The target is a KTSC domain-containing protein from Comamonadaceae: MPKTYAAPQDFSEEEYVAIPMTPVESNQVAAVGYDAARRTLSVTFTRGTGAIYQYPNCDAKLHADFMAAESKGKYFGAHVKALPFKKFKAPVAA

The starting antibody Fv, numbered sequentially along each chain, is: VH: EVQLVQSGAEVKKPGASVKVSCKASGYTLTDYNMHWVRQAPGQGLEWIGYIYPYNGRTTYRRKFQGRVTMTADTSTSTVYMELSSLRSEDTAVYYCARENSMIYEDGVFGYWGQGTLVTVSS VL: DVQVTQSPSSLSASVGDRVTITCRSSQSLSIDLLPNGLSWYLHKPGKAPQLLIFEASNRFSGVPDRFSGSGSGTDFTLTISSLQPEDFATYYCQQDLKLPSTFGQGTKVEIK

The two are predicted to dock like this:
């Protein structure tokens, strides 16, 4: 059964709270970060607007498994893609 | 309702420049990349490049590098594409096209302008 | 650059016919995050292109269910199960896995 494409997620109006990001080797995932206190995973992609996707309610095991995955893109698609998130514009450098 | 309304047809001589506008409504201009695609007579669609209006970042197809400039005016919700050093091969209908989704950053073009015919003749 | 090549370049068909158009990519489009970075568009003279299918098989909003897409990797197919008068147009596949984004050369579907 073909799936329908959901309406685009708007950028969050909430204050962006940065999470340090580590560049990764992937065709599609650019960088990953994790904030244990907020249980929030942060992801950016190699294409598009450079938006920052923050996934709340992610535990440290999910982050560790993501970083250990042979393919970051496959792990993201299987375990992260369907999770709730908030989308932020990357800060503009001064 | 998302709408992209482009400027009218242009006739130019070889060596001149053309600047096509694309006025966006029904969404926040700075949320999406805006692409430009052209179609020469009897030919298929050809991607030119894109601009991200939020920060002005551009990416151009190599064959247009050095001849194309894309800009955005967020105060008027308008994107521009300027093509210089025109040749007869640049005769085409030029389209602006917005990416459909902000999720996973794909380049799927769900919304298109009506097209602008640019004719380059000697 | 990733190239996509359509087949056939043109075809003649009657209302009610099943139409199949293929698109072949020079590189796999089924990698990592996006399973298939292949879209299909319909284009009529004097009109803007219209998105039909994205991610190889997902219909865009408002697209009739007679349009379906399939395939993965390098080989993709657009099928129109029962051609309607409004479906006579040129169809394009597009990859946007890697820049530059590239389109197939087009398939013109003409009335027989």
């Amino acid at each position: 059964m073909p799936k329908t494409y959901a309406a685009p997620q708007d950028f969050s109006e909430e204050e962006y709270v940065a999470i340090p990001m580590t560049p990764v080797e992937s065709n599609q995932v650019a960088a990953v970060g994790y904030d244990a206190a907020r249980r929030t995973l942060s992801v950016t992609f190699t294409r598009g607007t450079g938006a920052i996707y923050q996934y709340p309610n992610c535990d440290a095991k999910l982050h560790a498994d993501f970083m250990a995955a042979e393919s970051k893109g496959k792990y993201f698609g299987a375990h992260v893609k369907a999770l709730p998130f908030k989308k932020f514009k990357a800060p503009v450098a001064a | 309702e998302v709408q992209l309304v482009q400027s009218g047809a242009e006739v130019k001589k070889p060596g001149a420049s053309v600047k096509v506008s694309c006025k966006a409504s029904g969404y926040t201009l700075t949320d999406y990349n805006m692409h430009w695609v052209r179609q020469a007579p009897g030919q298929g669609l050809e991607w030119i490049g894109y601009i991200y209006p939020y920060n002005g970042r551009t990416t151009y197809r190599r064959k247009f590098q050095g001849r194309v400039t894309m800009t955005a005016d967020t105060s008027t919700s308008t994107v521009y594409m300027e093509l210089s050093s025109l040749r007869s091969e640049d005769t085409a209908v030029y389209y602006c096209a917005r990416e459909n989704s902000m999720i996973y950053e794909d380049g799927v073009f769900g919304y298109w302008g009506q097209g602008t015919l640019v004719t380059v003749s000697s | 650059d990733v190239q996509v090549t359509q087949s056939p370049s043109s075809l003649s068909a009657s209302v009610g016919d099943r139409v199949t158009i293929t698109c072949r990519s020079s590189q796999s489009l089924s990698i990592d995050l996006l399973p298939n970075g292949l879209s299909w568009y319909l284009h009529k003279p004097g009109k803007a292109p219209q998105l039909l299918i994205f991610e190889a098989s997902n219909r865009f909003s408002g697209v009739p269910d007679r349009f379906s897409g399939s395939g993965s990797g390098t080989d993709f197919t657009l099928t129109i199960s029962s051609l309607q008068p409004e479906d006579f147009a040129t169809y394009y596949c597009q990859q946007d896995l890697k820049l530059p984004s590239t389109f197939g050369q087009g398939t013109k579907v003409e009335i027989k």

Every structure and outcome here comes from prediction, and none from experiment.

## Light-chain L34->R

Light-chain L34 only grazes target Q28. Does L34->R undermine what the starting design does well?

No, the mutant is predicted to keep pace, and the start remains the running best. The arginine lies near the like-charged target R47, a cost perhaps offset by new contacts from the heavy chain.

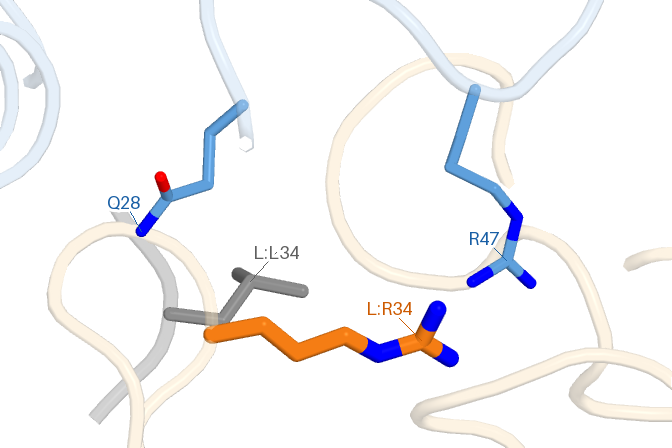
Light-chain L34->R near target Q28 and R47, with the old side chain gray, the new one orange and target residues blue. These views use one predicted model apiece and draw its polar contacts as dashes; the text follows the consensus of the predictions, so the two can differ.

## Heavy-chain Y104->E

Heavy-chain Y104, in CDR-H3, rests against target F45, F76 and K81. What consequence does Y104->E have for binding?

Predicted binding becomes far weaker, and the replacement is dropped. No reliable pose emerges, probably because a charged carboxylate is a poor partner for two phenylalanines.

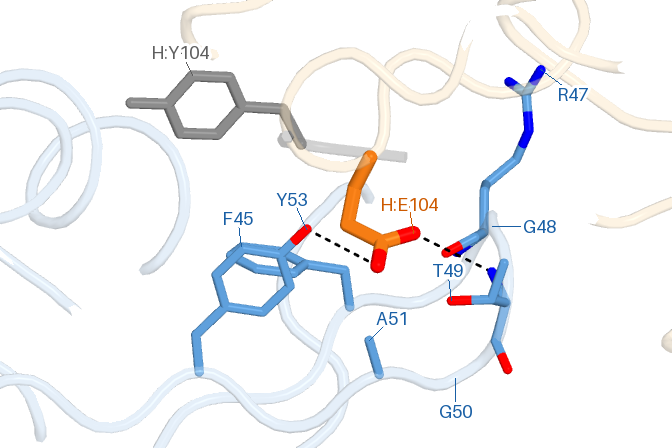
Heavy-chain Y104->E with target F45, R47 and Y53.

## Heavy-chain Y32->D and light-chain I31->D

Heavy-chain Y32 leans on target P8, and light-chain I31 on target Q28. How would you rate replacing both with aspartate?

Beneficial, by prediction, and this mutant becomes the running best. Neither aspartate makes a firm contact, but hydrogen bonds appear from heavy-chain Y104 to target K81, and between the backbones of light-chain R59 and target K3 and Y5. The benefit may be indirect, and neither replacement can claim it alone.

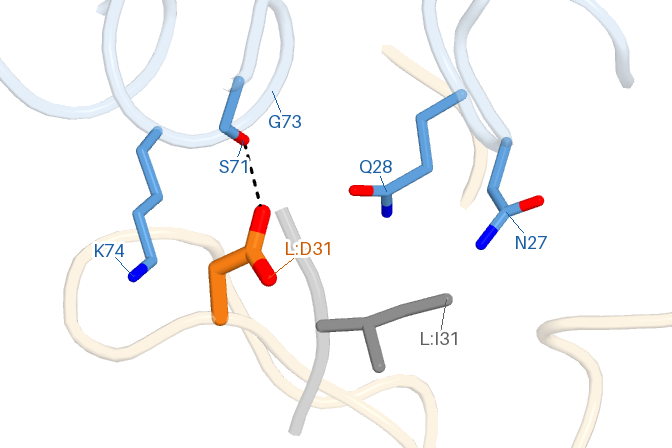
Light-chain I31->D with target Q28, S71 and K74.

## Heavy-chain N33->Y

Heavy-chain N33, in CDR-H1, hydrogen-bonds to the backbone of target G48. Might N33->Y make this a weaker binder?

Yes, far weaker in the model, so asparagine stays. The mutant has no dependable pose, suggesting that a bulky ring cannot fit so near the target's backbone.

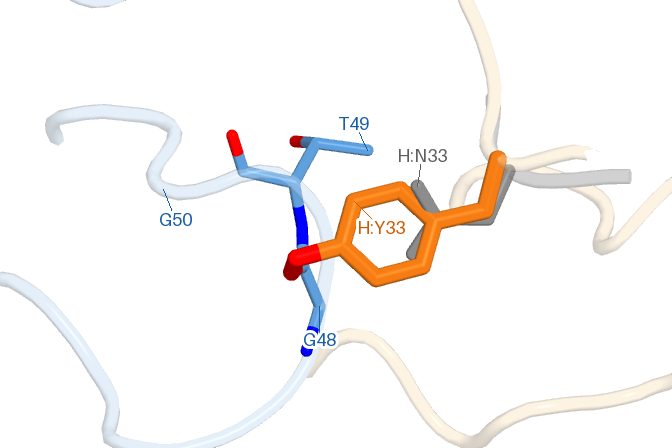
Heavy-chain N33->Y beside target G48, T49 and G50.

## Heavy-chain S101->T and I103->Q

Heavy-chain S101 brushes target Y5, P8, Q9 and K87. Heavy-chain I103 lies against target Y53 and F85, its backbone hydrogen-bonded to the former. Say we make S101->T and I103->Q: gain, loss or no real change?

No real change is predicted, and the running best stands. The threonine hardly engages. The glutamine contacts target Y53, F76 and F85 and hydrogen-bonds to Y55 and the K81 backbone, while light-chain R59 loses its hold on the target's N-terminal segment. These effects may cancel.

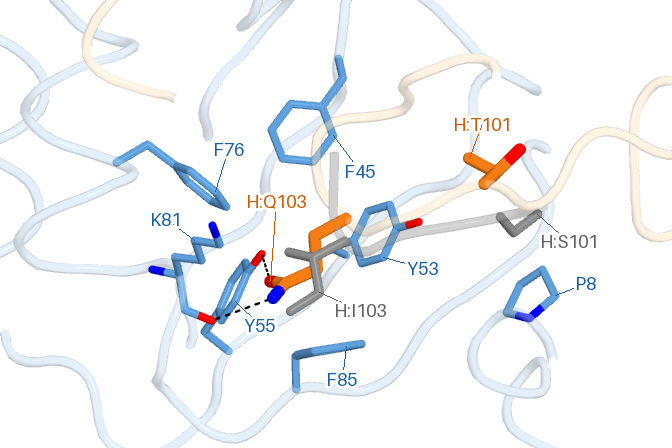
Heavy-chain S101->T and I103->Q with target P8, Y53, Y55 and F85.

## Heavy-chain S101->A and Y104->I, light-chain L33->I

Heavy-chain S101 makes only glancing contacts, heavy-chain Y104 covers target F45, F76 and K81, and light-chain L33 has no steady partner. Do S101->A, Y104->I and L33->I undermine the running best?

No, they are predicted to build on it, and all are carried forward. The alanine forms a backbone hydrogen bond with target Q9, and heavy-chain I104 meets target F45, Y53 and F76. Light-chain I33 settles against target Q28, F45, G73 and F76, its backbone bonding to K81. Fuller coverage of this aromatic patch may explain the gain, though the replacements cannot be separated.

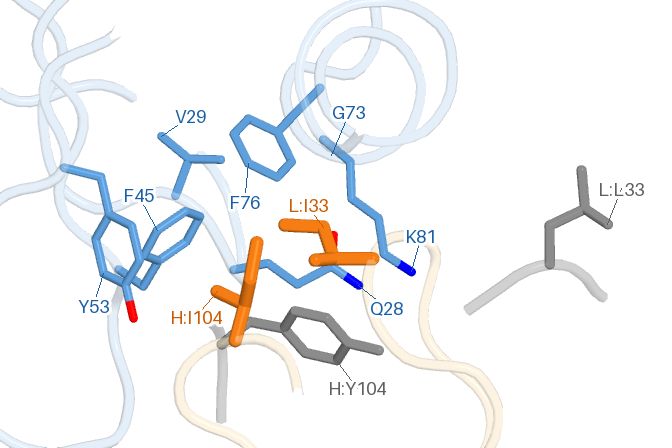
Light-chain L33->I and heavy-chain Y104->I with target F45, Y53 and F76, the old binder overlaid on the new pose.

## Heavy-chain I104->Y and light-chain S101->W

Heavy-chain I104 sits on target F45, Y53 and F76, while light-chain S101, in CDR-L3, has no lasting contact. What do I104->Y and S101->W do to binding?

Modelled binding becomes stronger, giving a new running best. The tyrosine now lies against target Q28, F45 and R47, heavy-chain I103 picks up target F45 and Y53, and the tryptophan just reaches target R47. CDR-H3 may be better seated, but either replacement could be responsible.

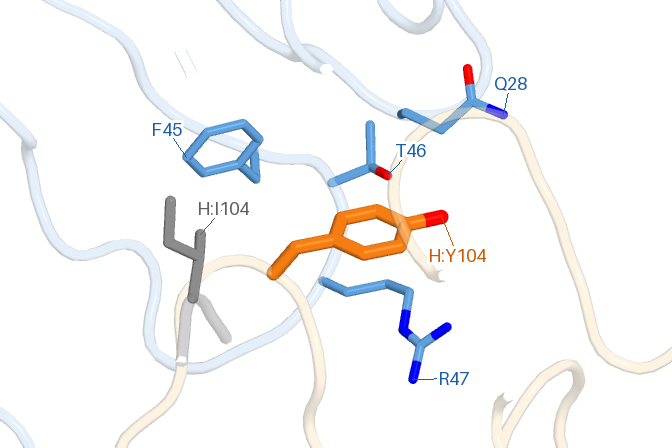
Heavy-chain I104->Y with target Q28, F45 and R47, the old binder overlaid on the new pose.

## Light-chain D31->H

Light-chain D31, in CDR-L1, only skims target Q28. How would you rate D31->H?

Very harmful, according to the prediction, so aspartate stays. The histidine grazes target Q28 and R47, and light-chain D96 loses its salt bridge to that arginine. A negative charge probably suits this basic neighbourhood even without close contact.

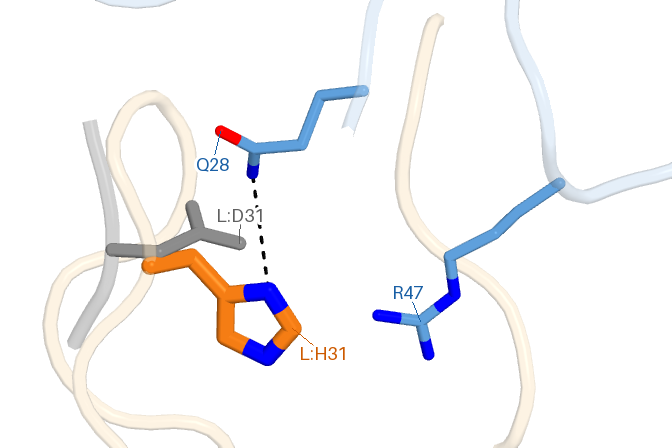
Light-chain D31->H near target Q28 and R47.

## Light-chain I33->L

Light-chain I33 contacts target Q28, F45, G73 and F76, with a backbone hydrogen bond to K81. Can you tell whether I33->L makes a weaker binder?

Not weaker but stronger, as computed, and the mutant becomes the running best. Leucine keeps the same packing partners without the hydrogen bond, and light-chain D31 closes on target Q28. The contacts hardly explain the gain, though leucine's shape may fit better here.

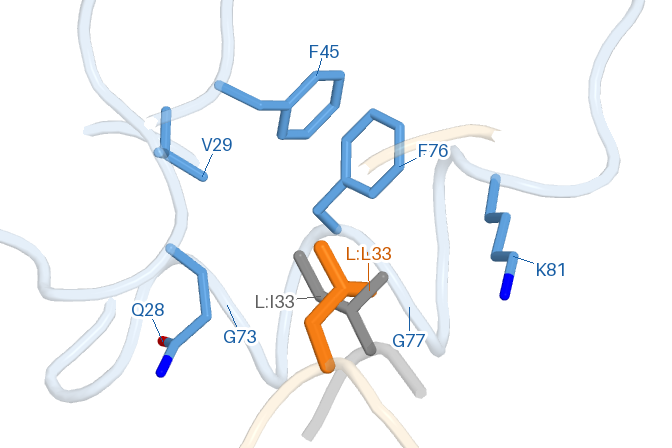
Light-chain I33->L among target Q28, F45, G73 and F76.

## Heavy-chain N55->V and A101->I

Heavy-chain N55, in CDR-H2, brushes target V92. Heavy-chain A101 rests on target P8, its backbone bonded to target Y5. Suppose we introduce N55->V and A101->I: gain, loss or no real change?

A large predicted loss, and neither is kept. The valine meets target V92, but the isoleucine shifts to target G48 and T49, and heavy-chain I103 leaves target F45 and Y53. Extra bulk may displace CDR-H3, although the valine could share the blame.

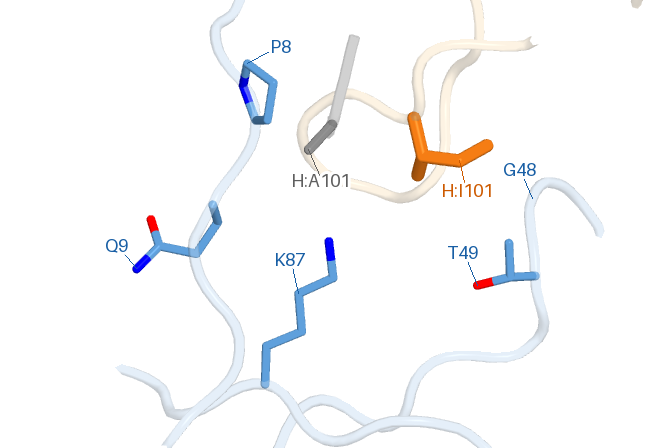
Heavy-chain A101->I with target P8, G48 and T49.

## Heavy-chain I103->P and Y104->F

Heavy-chain I103 nestles among target F45, Y53, F76 and F85, and its neighbour Y104 touches target Q28, F45 and R47. Do I103->P and Y104->F undermine this arrangement?

Yes, predicted binding falls sharply, and the running best stands. Phenylalanine keeps the tyrosine's partners, whereas proline loses target F76 and F85. That makes proline the likelier cause, though the missing hydroxyl may also matter.

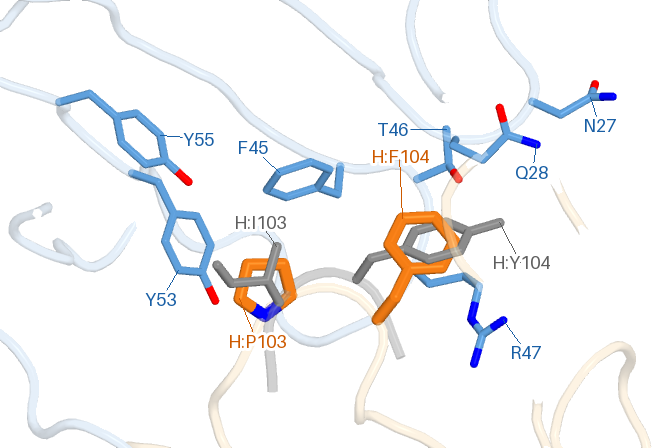
Heavy-chain I103->P and Y104->F with target Q28, F45, R47 and Y53.

## Light-chain D31->L and D32->E

Light-chain D31 touches target Q28, while light-chain D32 hydrogen-bonds to target S71 and lies against G73 and K74. What follows for binding from D31->L and D32->E?

It is expected to become far weaker, so both aspartates stay. The new residues keep those partners, but heavy-chain Y104 slips off target Q28 and R47. Lost charge at position 31 would fit the histidine result, though the longer glutamate may contribute.

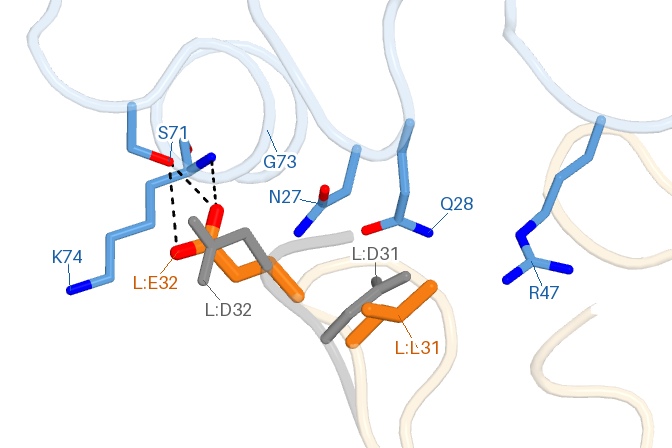
Light-chain D31->L and D32->E with target Q28, S71, G73 and K74.

## Heavy-chain I103->G

Heavy-chain I103 fills the space by target F45, Y53, F76 and F85. How would you rate I103->G?

Severely harmful in the model, and it is discarded. Glycine scarcely reaches target Y53, and target R47 loses both its contact with heavy-chain Y104 and its salt bridge to light-chain D96. The aromatic patch seems to need a substantial side chain, which isoleucine or glutamine can supply.

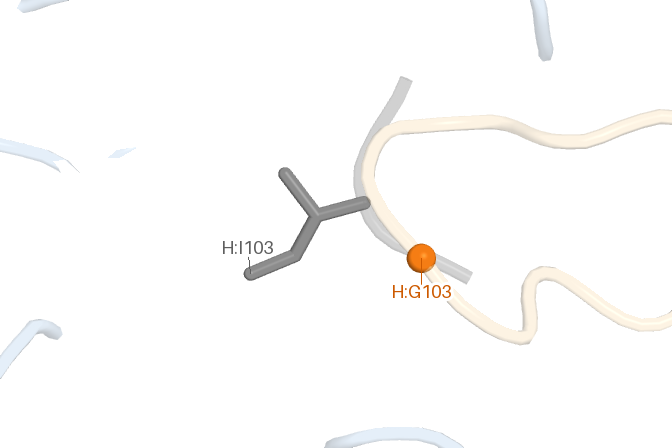
Heavy-chain I103->G, the old binder overlaid on the new pose, with no target residue near enough to draw.

## Light-chain R59->S

Light-chain R59, in CDR-L2, shares a backbone-to-backbone hydrogen bond with target Y5. Would you say R59->S makes a weaker binder?

Not weaker, just about equivalent by prediction, so the running best is unchanged. Serine loses the bond and only brushes target P2 through Y5, suggesting that this contact contributes little.

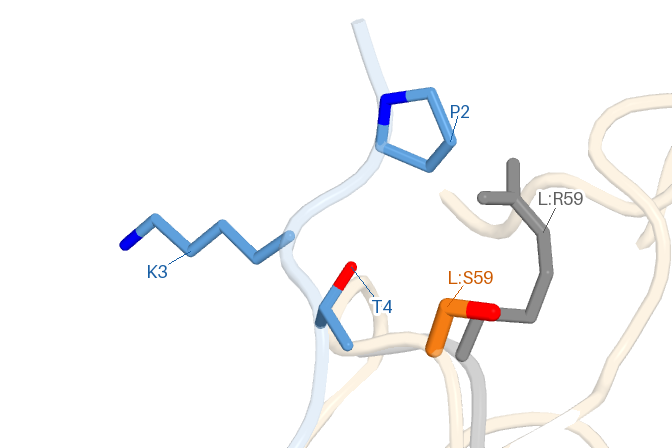
Light-chain R59->S beside target P2, K3 and T4.

## Heavy-chain Y54->E and E105->W

Heavy-chain Y54 lies along target K89 and V92 and hydrogen-bonds to the A90 backbone. Heavy-chain E105 grazes target R47. Say we combine Y54->E and E105->W: gain, loss or no real change?

A large computed loss, and both are dropped. The glutamate forms a salt bridge with target K89, the tryptophan finds no steady partner, and light-chain D96 loses its bridge to target R47. The new charge pair may not repay the lost ring, but either replacement could be at fault.

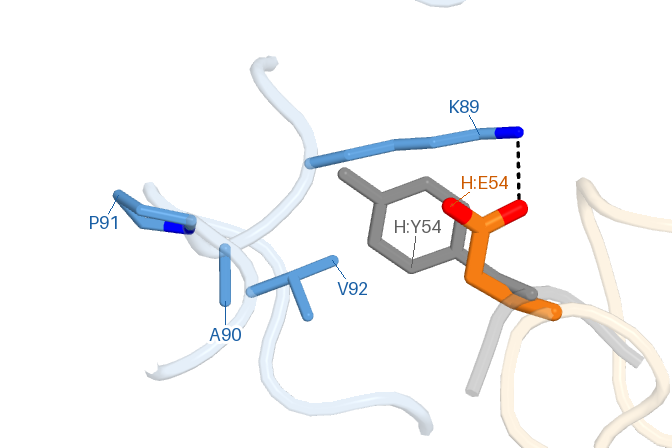
Heavy-chain Y54->E with target K89, A90 and V92.

## Light-chain L97->P

The backbone of light-chain L97, in CDR-L3, hydrogen-bonds to target R47. Does L97->P undermine the running best?

Yes, predicted binding is far weaker, and leucine stays. The bond survives, but contacts with target Y5, P8 and Q28 are lost elsewhere. Proline's rigid backbone may reshape the loop and shift how the antibody sits.

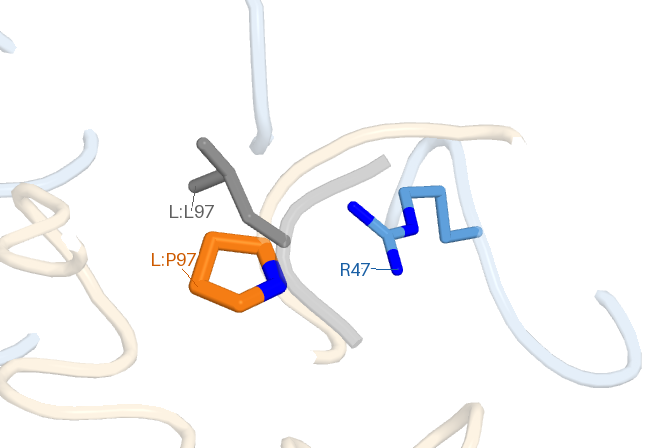
Light-chain L97->P beside target R47.

## What the predictions favor

The overall best is the mutant from light-chain I33->L, predicted to bind far better than the start. It differs from the start by heavy-chain Y32->D and S101->A and light-chain I31->D and S101->W.

Its sequence is: VH: EVQLVQSGAEVKKPGASVKVSCKASGYTLTDDNMHWVRQAPGQGLEWIGYIYPYNGRTTYRRKFQGRVTMTADTSTSTVYMELSSLRSEDTAVYYCARENAMIYEDGVFGYWGQGTLVTVSS VL: DVQVTQSPSSLSASVGDRVTITCRSSQSLSDDLLPNGLSWYLHKPGKAPQLLIFEASNRFSGVPDRFSGSGSGTDFTLTISSLQPEDFATYYCQQDLKLPWTFGQGTKVEIK

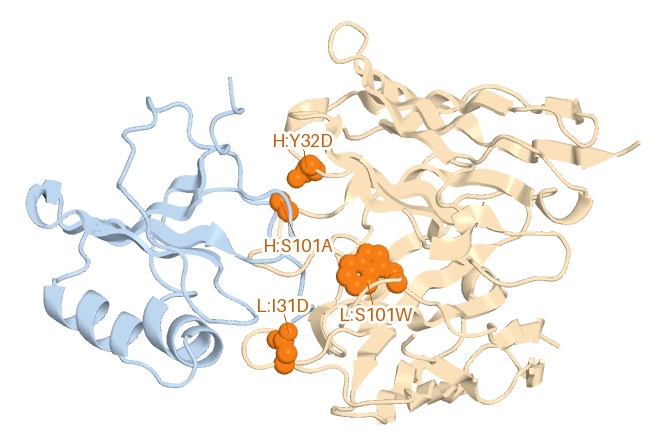
The whole final complex, with the target pale blue, the binder pale orange and side chains that differ from the start as orange spheres.

The predictions favor covering the target's aromatic patch of F45, Y53, F76 and F85 with substantial, uncharged side chains, here heavy-chain I103 and Y104 and light-chain L33. Around it they favor acidic residues: heavy-chain D106 and light-chain D96 form salt bridges with target R47, light-chain D32 sits by target S71 and K74, and light-chain position 31 does best as aspartate. Further out, heavy-chain T30, D31 and Y54 hold target K89, and the small heavy-chain A101 fits against target P8.

They disfavor glycine at heavy-chain 103, glutamate at heavy-chain 104, tyrosine at heavy-chain 33, histidine at light-chain 31 and proline at light-chain 97. Paired replacements also warn, less certainly, against bulk at heavy-chain 101, proline at heavy-chain 103 and removing the ring at heavy-chain 54.